The nanobody covered a patch of its target, a TF-B3 domain-containing protein from Malvaceae, where a short helical stretch and the proline-rich turn after it lay beside a glutamate-rich loop.

Target sequence: MTKAIVSKQLKTTDIEKRLTIPSKSLKYFPPLDGNHVVQFKARDESGHHWKFQIYTRKGKRYLKPVLTKGWREFVCTKELTIGDKVEFYMEEKEQGEAMYSVRVFRAVRIFGRIVAYVLDHKSS

Starting nanobody: EVQLVESGGGLVQPGGSLRLSCAASGRTSSIFIMGWFRQAPGKGRELVASIFIGTGRTYYPDSVEGRFTISRDNAKRMVYLQMNSLRAEDTAVYYCAATNGVSIRSDVSYWGQGTQVTVSS

Folding the sequences together gives this model.
């Protein structure tokens, strides 16, 4: 069982625009190219593949990378809301191949406070 | 814009050892995965070791598991293959390979020129 390479409780900007990713997570992805972008595919729990793009701003030291392309479609399709959690994983399925997956965790609230997360196994 | 140059091949007796080196130059920061392939006469290239440059995670097929070790020295931009307990069936041209993508098996971006390893009594 692998550890999540990104684990993020979603904030307003993550839902409305783009997912901010910790810079330390970049080592699990192909290096960004000269345009400061890289694309990758991640499989969700239902087996559906999603194509995402990681972007970092040219010329900025330590500017946090973000998921841009594909992220808003994912948010809409999965009906993600503020407080939900998303996790990305990397695993080596075949020798010399990185495979990515994504899991959605729904926030469980009692009187408006998050008290637990439940893994979403639902088909999209 | 990445060049890979192998060295360290040669003739060795069964049970012997060799260490191959791969020097990477150029825009090496673009590399995600490196590995070693071998090609015996009349056969296709097969992957015998791979390493994720960022994490250091390694993988070996069963045919060489426990005998071959891939390692890296990022400061020197070097990748090595230590080959122990060599057998006649290990005779092949060994190629250093690198990819900018997520699969070195299917998406090699750069190949070295190859170095001959011959295991013969």
């Amino acid at each position: 069982m692998t550890k999540a390479i990104v684990s993020k409780q979603l904030k307003t900007t993550d839902i409305e625009k783009r997912l901010t990713i910790p810079s330390k997570s970049l080592k699990y992805f192909p290096p960004l190219d000269g345009n400061h972008v890289v694309q990758f595919k991640a499989r969700d729990e239902s087996g559906h593949h999603w194509k995402f793009q990681i972007y970092t701003r040219k010329g900025k030291r330590y500017l946090k990378p973000v998921l841009t392309k594909g992220w808003r479609e994912f948010v809409c399709t999965k009906e993600l809301t503020i407080g939900d959690k998303v996790e990305f994983y990397m695993e080596e399925k075949e020798q010399g191949e990185a495979m990515y997956s994504v899991r959605v965790f729904r926030a469980v609230r009692i009187f408006g406070r998050i008290v637990a997360y439940v893994l979403d196994h639902k088909s999209s | 814009e990445v060049q890979l140059v192998e060295s360290g091949g040669g003739l060795v007796q069964p049970g012997g050892s060799l260490r191959l080196s791969c020097a990477a130059s150029g825009r090496t920061s673009s590399i995600f995965i490196m590995g070693w392939f071998r090609q015996a006469p009349g056969k296709g290239r097969e992957l015998v070791a791979s390493i994720f440059i960022g994490t250091g995670r390694t993988y070996y097929p069963d045919s060489v598991e426990g005998r071959f070790t891939i390692s890296r020295d990022n400061a020197k931009r070097m990748v090595y293959l230590q080959m122990n307990s060599l057998r006649a069936e290990d005779t092949a041209v060994y190629y250093c390979a690198a990819t900018n993508g997520v699969s070195i098996r299917s998406d090699v971006s750069y190949w070295g020129q190859g170095t001959q390893v011959t295991v013969s009594s």

Residues are numbered sequentially along each chain, with no antibody scheme, and mutations always refer to the binder. Every structure and change in binding here came from a computational model, and none was measured.

In round one, F32N+I33L was predicted to be a severe setback. Binder F32, in CDR1, had lain against target Y28, F29, P30, P31 and A98, while its neighbour I33 only grazed target G96. The variant had no reliable docking, plausibly because a small amide could not cover that largely nonpolar patch, though either mutation might have contributed.

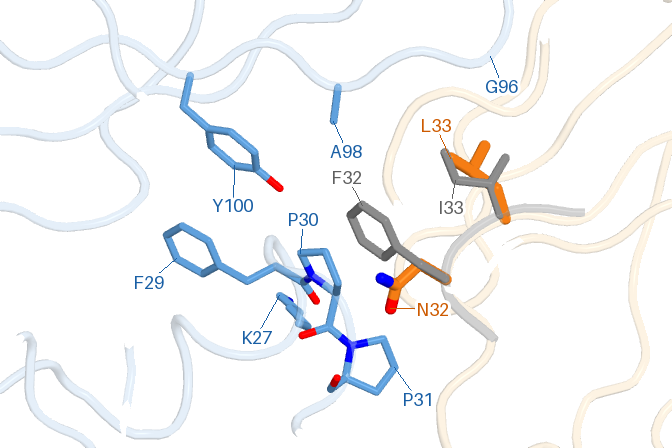
F32N+I33L laid onto the earlier pose near target F29, P30, P31 and G96, with old side chains gray, new ones orange and target residues blue. The close-ups each come from a single predicted structure, whose polar contacts are dashed; the discussion ignores those that don't recur across predictions.

Round two, F52N+V102Y, came out far worse than the incumbent in the model. Binder F52, in CDR2, had rested on target E92 and A98, and V102, in CDR3, had touched target P30 while hydrogen-bonding backbone to backbone with A98. With no trustworthy complex to inspect, the two mutations could not be separated.

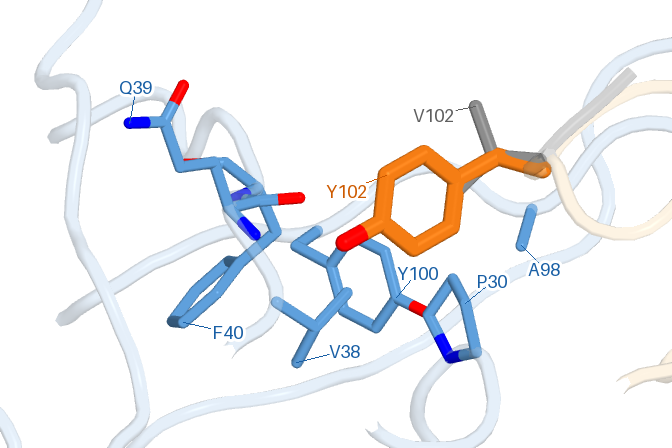
V102Y laid onto the earlier pose, with target P30, Q39, F40 and Y100.

Predicted binding by the round-three variant, F52N+S103T, trailed the incumbent's badly, and its placement was uncertain. Binder S103, in CDR3, had sat against target E97, and threonine added only a methyl group. Suspicion therefore fell on F52N, shared with the previous round.

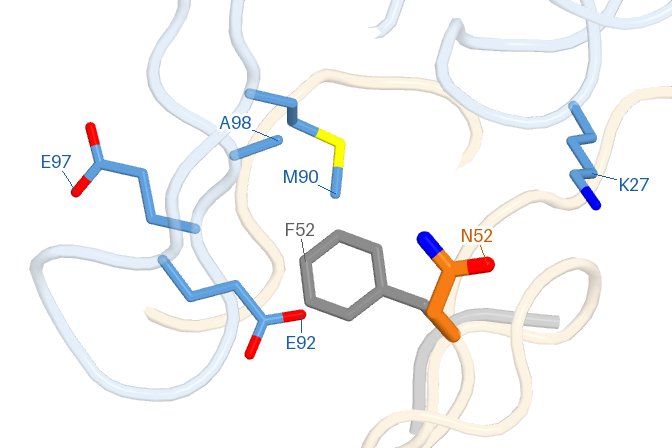
F52N laid onto the earlier pose, with target M90, E92 and A98.

Round four brought F32N+F52G, which was computed to underperform the incumbent by a wide margin. Both phenylalanines had bordered target A98, and removing them presumably stripped out much of the buried nonpolar surface. No convincing complex emerged.

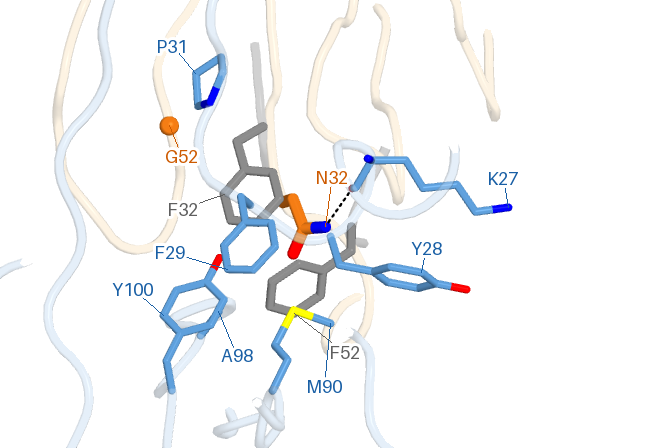
F32N+F52G, with target Y28, F29, P31 and A98.

With F32N alone, in round five, the complex was expected to be much less stable. This isolated the position: swapping the ring over target Y28 to P31 for an amide was enough to lose a dependable pose. It could also account for rounds one and four, leaving the accompanying mutations unjudged.

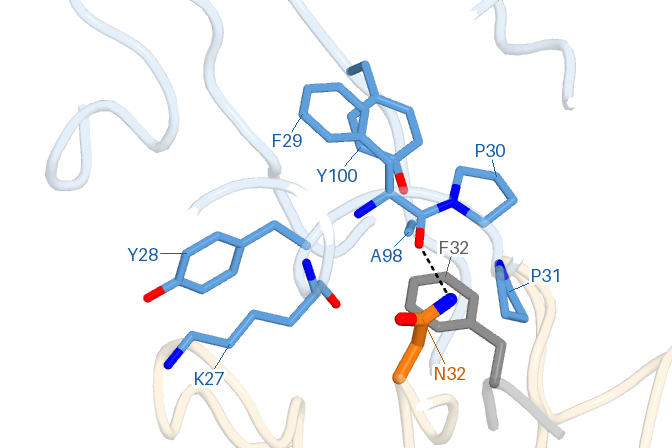
F32N, with target Y28, F29, P30 and P31.

Round six, F32G+V102N, gave a far weaker predicted binder that the model could not place reliably. Both original side chains had touched target P30. Proline rings favor nonpolar partners, which neither glycine nor asparagine could supply.

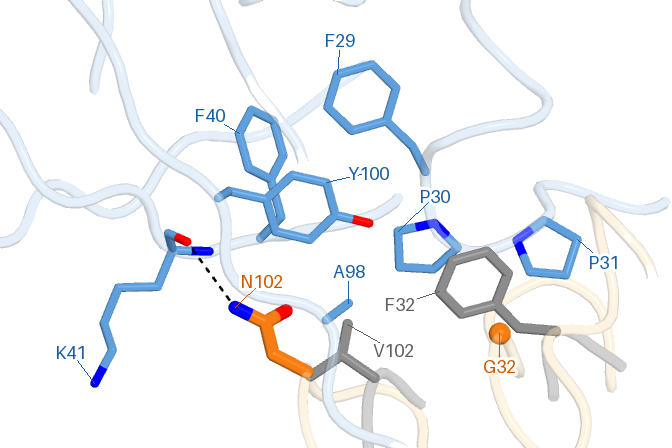
F32G+V102N, with target F29, P30, P31 and F40.

In round seven, I33R+F52V looked likely to be a major setback, and the docking was unresolved. Arginine brought a long, charged chain where binder I33 had just reached target G96, and valine offered less surface than the ring on target E92 and A98. Crowding or lost packing could have been responsible.

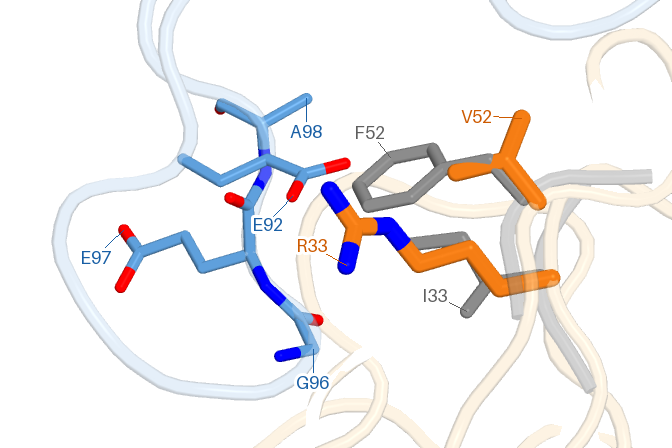
I33R+F52V laid onto the earlier pose, with target E92, G96 and A98.

The model rated round eight, R27K+F32I, far below the incumbent and found no secure pose. Binder R27, in CDR1, had only brushed target D33 and G34, and lysine kept its charge. The likelier cause was F32I, which suggested that a branched hydrophobe could not replace a flat ring there.

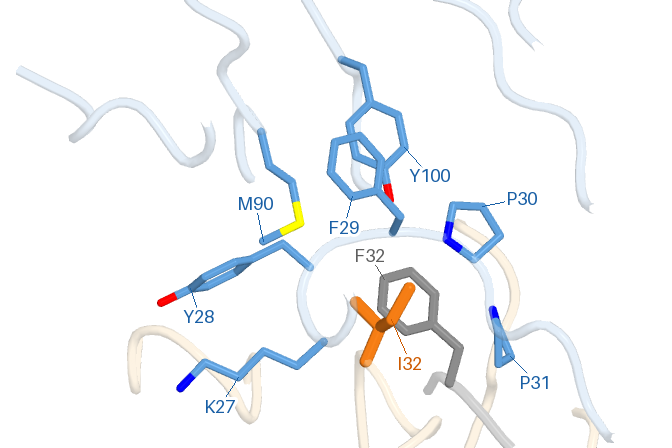
F32I, with target Y28, F29, P30 and P31.

Modelled binding by G54Q+T58E, in round nine, resembled the incumbent's. In CDR2, glutamine settled against target K27, which glycine had scarcely reached, while position 58 made no lasting contact before or after. Binder framework residue P61 lost its hold on target Q95, perhaps offsetting any gain, and the pair was dropped.

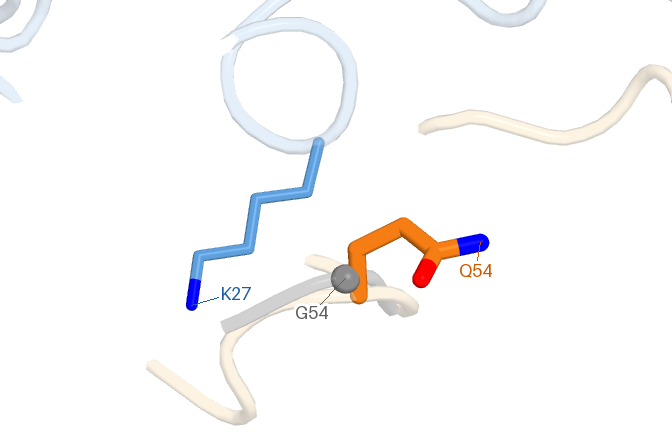
G54Q, with target K27.

Round ten, R105K, matched the incumbent in the prediction. Like the arginine, this CDR3 lysine lay against target Q95, and it added a hydrogen bond to it, while binder Y59 picked up target E94. An exposed hydrogen bond often gains little over one to water, which may explain the tie. The starting design remained the incumbent.

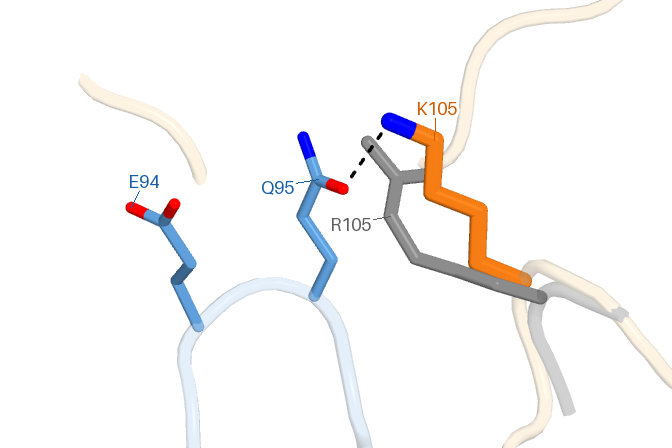
R105K, with target E94 and Q95.

With F52K+R57K, in round eleven, the complex was predicted to be far less stable, with no clear binding mode. Both CDR2 residues had leaned on target E92. Lysines might seem suited to an acidic loop, but charge apparently could not make up for the lost ring, the lost guanidinium group, or both.

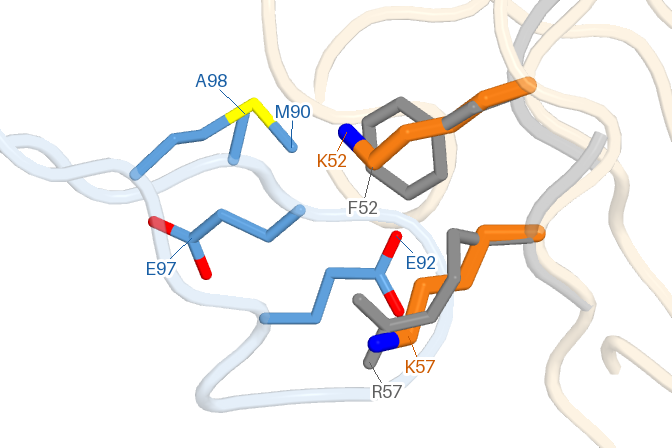
F52K+R57K laid onto the earlier pose, with target M90, E92 and A98.

Round twelve, Y59L, gave a stronger predicted binder, which became the incumbent. The CDR2 tyrosine had rested on target Q95, whereas leucine lay along target E92, K93 and E94. Binder F52 gained target G96 and E97, and binder T55 formed a hydrogen bond to E92, although P61 let go of Q95. The smaller side chain seemed to let the target loop sit closer to CDR2.

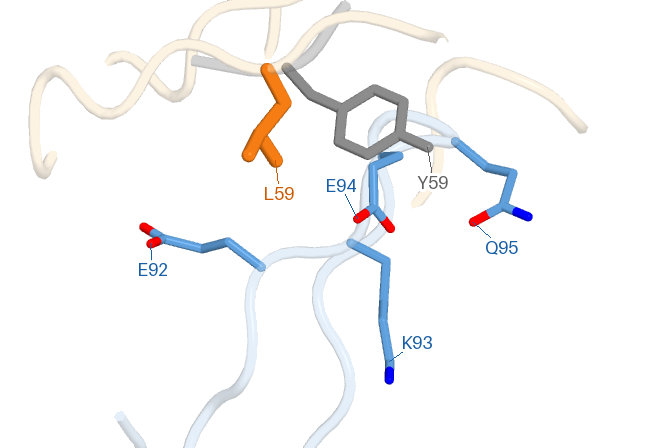
Y59L, with target E92, K93, E94 and Q95.

In round thirteen, S29R+I104L was a likely improvement, and both mutations were carried forward. In CDR1, a serine hydrogen bond to target D33 became an arginine salt bridge. In CDR3, leucine preserved isoleucine's packing and backbone hydrogen bond with target G96, and binder I33 now also settled on G96. The charge pair was the more obvious explanation, but neither mutation was tested alone.

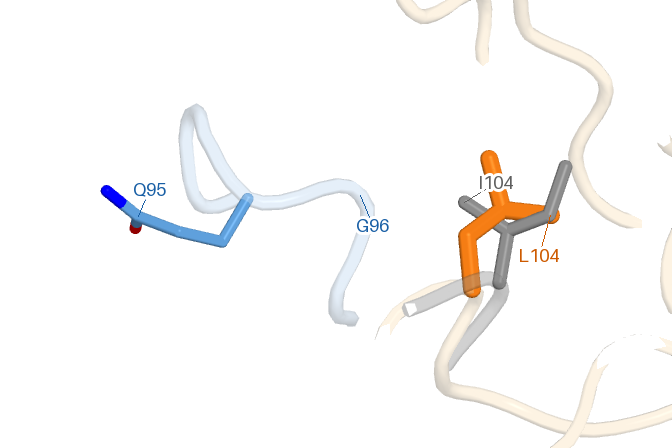
I104L, with target Q95 and G96.

Round fourteen, R29D, was computed to be far worse than the incumbent and left no credible pose. It removed the salt bridge and put a carboxylate where the binder had faced target D33. Since neutral serine had been tolerated, repulsion probably mattered beyond the loss of the bridge.

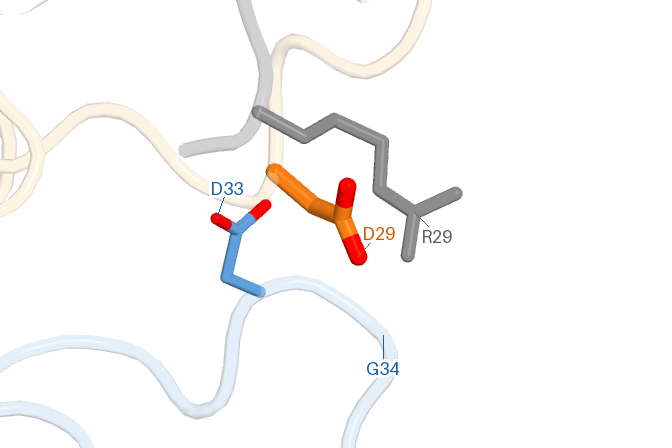
R29D, with target D33 and G34.

Predicted binding by T55I+V102F, in round fifteen, surpassed the incumbent's, and the variant took its place. Binder I55 gave up threonine's hydrogen bond to target E92 but lay against K27 as well as Y28. Binder F102 kept valine's contacts with target P30 and A98 and reached Q39, F40 and Y100 too.

Nearby, binder I33 gained target E97, S50 hydrogen-bonded to the G96 backbone, and F52 traded E92 and G96 for M90, while L59 left E92. Broader nonpolar burial plausibly drove the gain, though the credit could not be divided. The fit of a ring at 102 also made F52N the stronger suspect in round two.

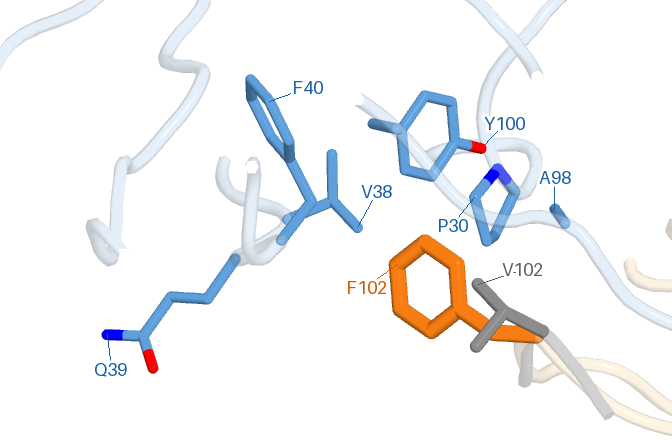
V102F, with target P30, Q39, F40 and Y100.

Round sixteen, I33H+S103H, fell far short of the incumbent in the model. Binder I33 had been lying against target G96 and E97, and S103 against E97. Two imidazoles may have crowded that loop, but without a reliable pose this remained a guess.

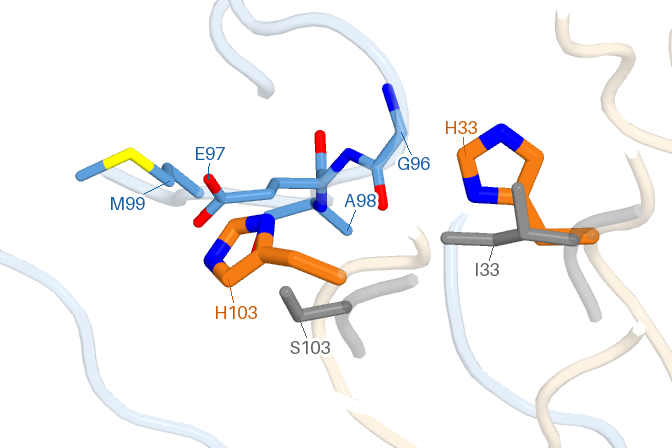
I33H+S103H laid onto the earlier pose, with target G96, E97 and A98.

The best design overall was the round-fifteen incumbent, S29R+T55I+Y59L+V102F+I104L, with a confidently modelled interface and predicted binding far better than at the start.

Its sequence: EVQLVESGGGLVQPGGSLRLSCAASGRTRSIFIMGWFRQAPGKGRELVASIFIGIGRTLYPDSVEGRFTISRDNAKRMVYLQMNSLRAEDTAVYYCAATNGFSLRSDVSYWGQGTQVTVSS

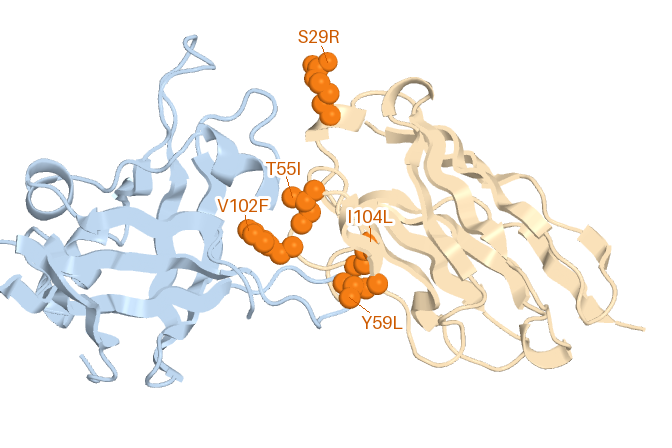
The final complex, with the target pale blue, the binder pale orange and side chains that differ from the start as orange spheres.

The predictions favored an aromatic core: binder F32 on target Y28 to P31, F52 on M90, E97 and A98, and F102 reaching P30, F40 and Y100. Medium-sized aliphatic side chains suited its edges, with binder I55 on target K27 and Y28, I33 on G96 and E97, and L59 ending up on Q95. The backbone at binder positions 102 and 104 hydrogen-bonded to target A98 and G96, with a small serine between them.

Around this core the model favored positive charge, with binder R27 and R29 pairing with target D33, R57 with E92, and R105 with E97, although lysine had served equally well at 105 in the starting design. It argued most directly against asparagine at 32 and aspartate at 29. Every variant lacking either starting phenylalanine also fared badly, as did those with bulky polar residues at 33, though positions 52 and 33 were never changed alone.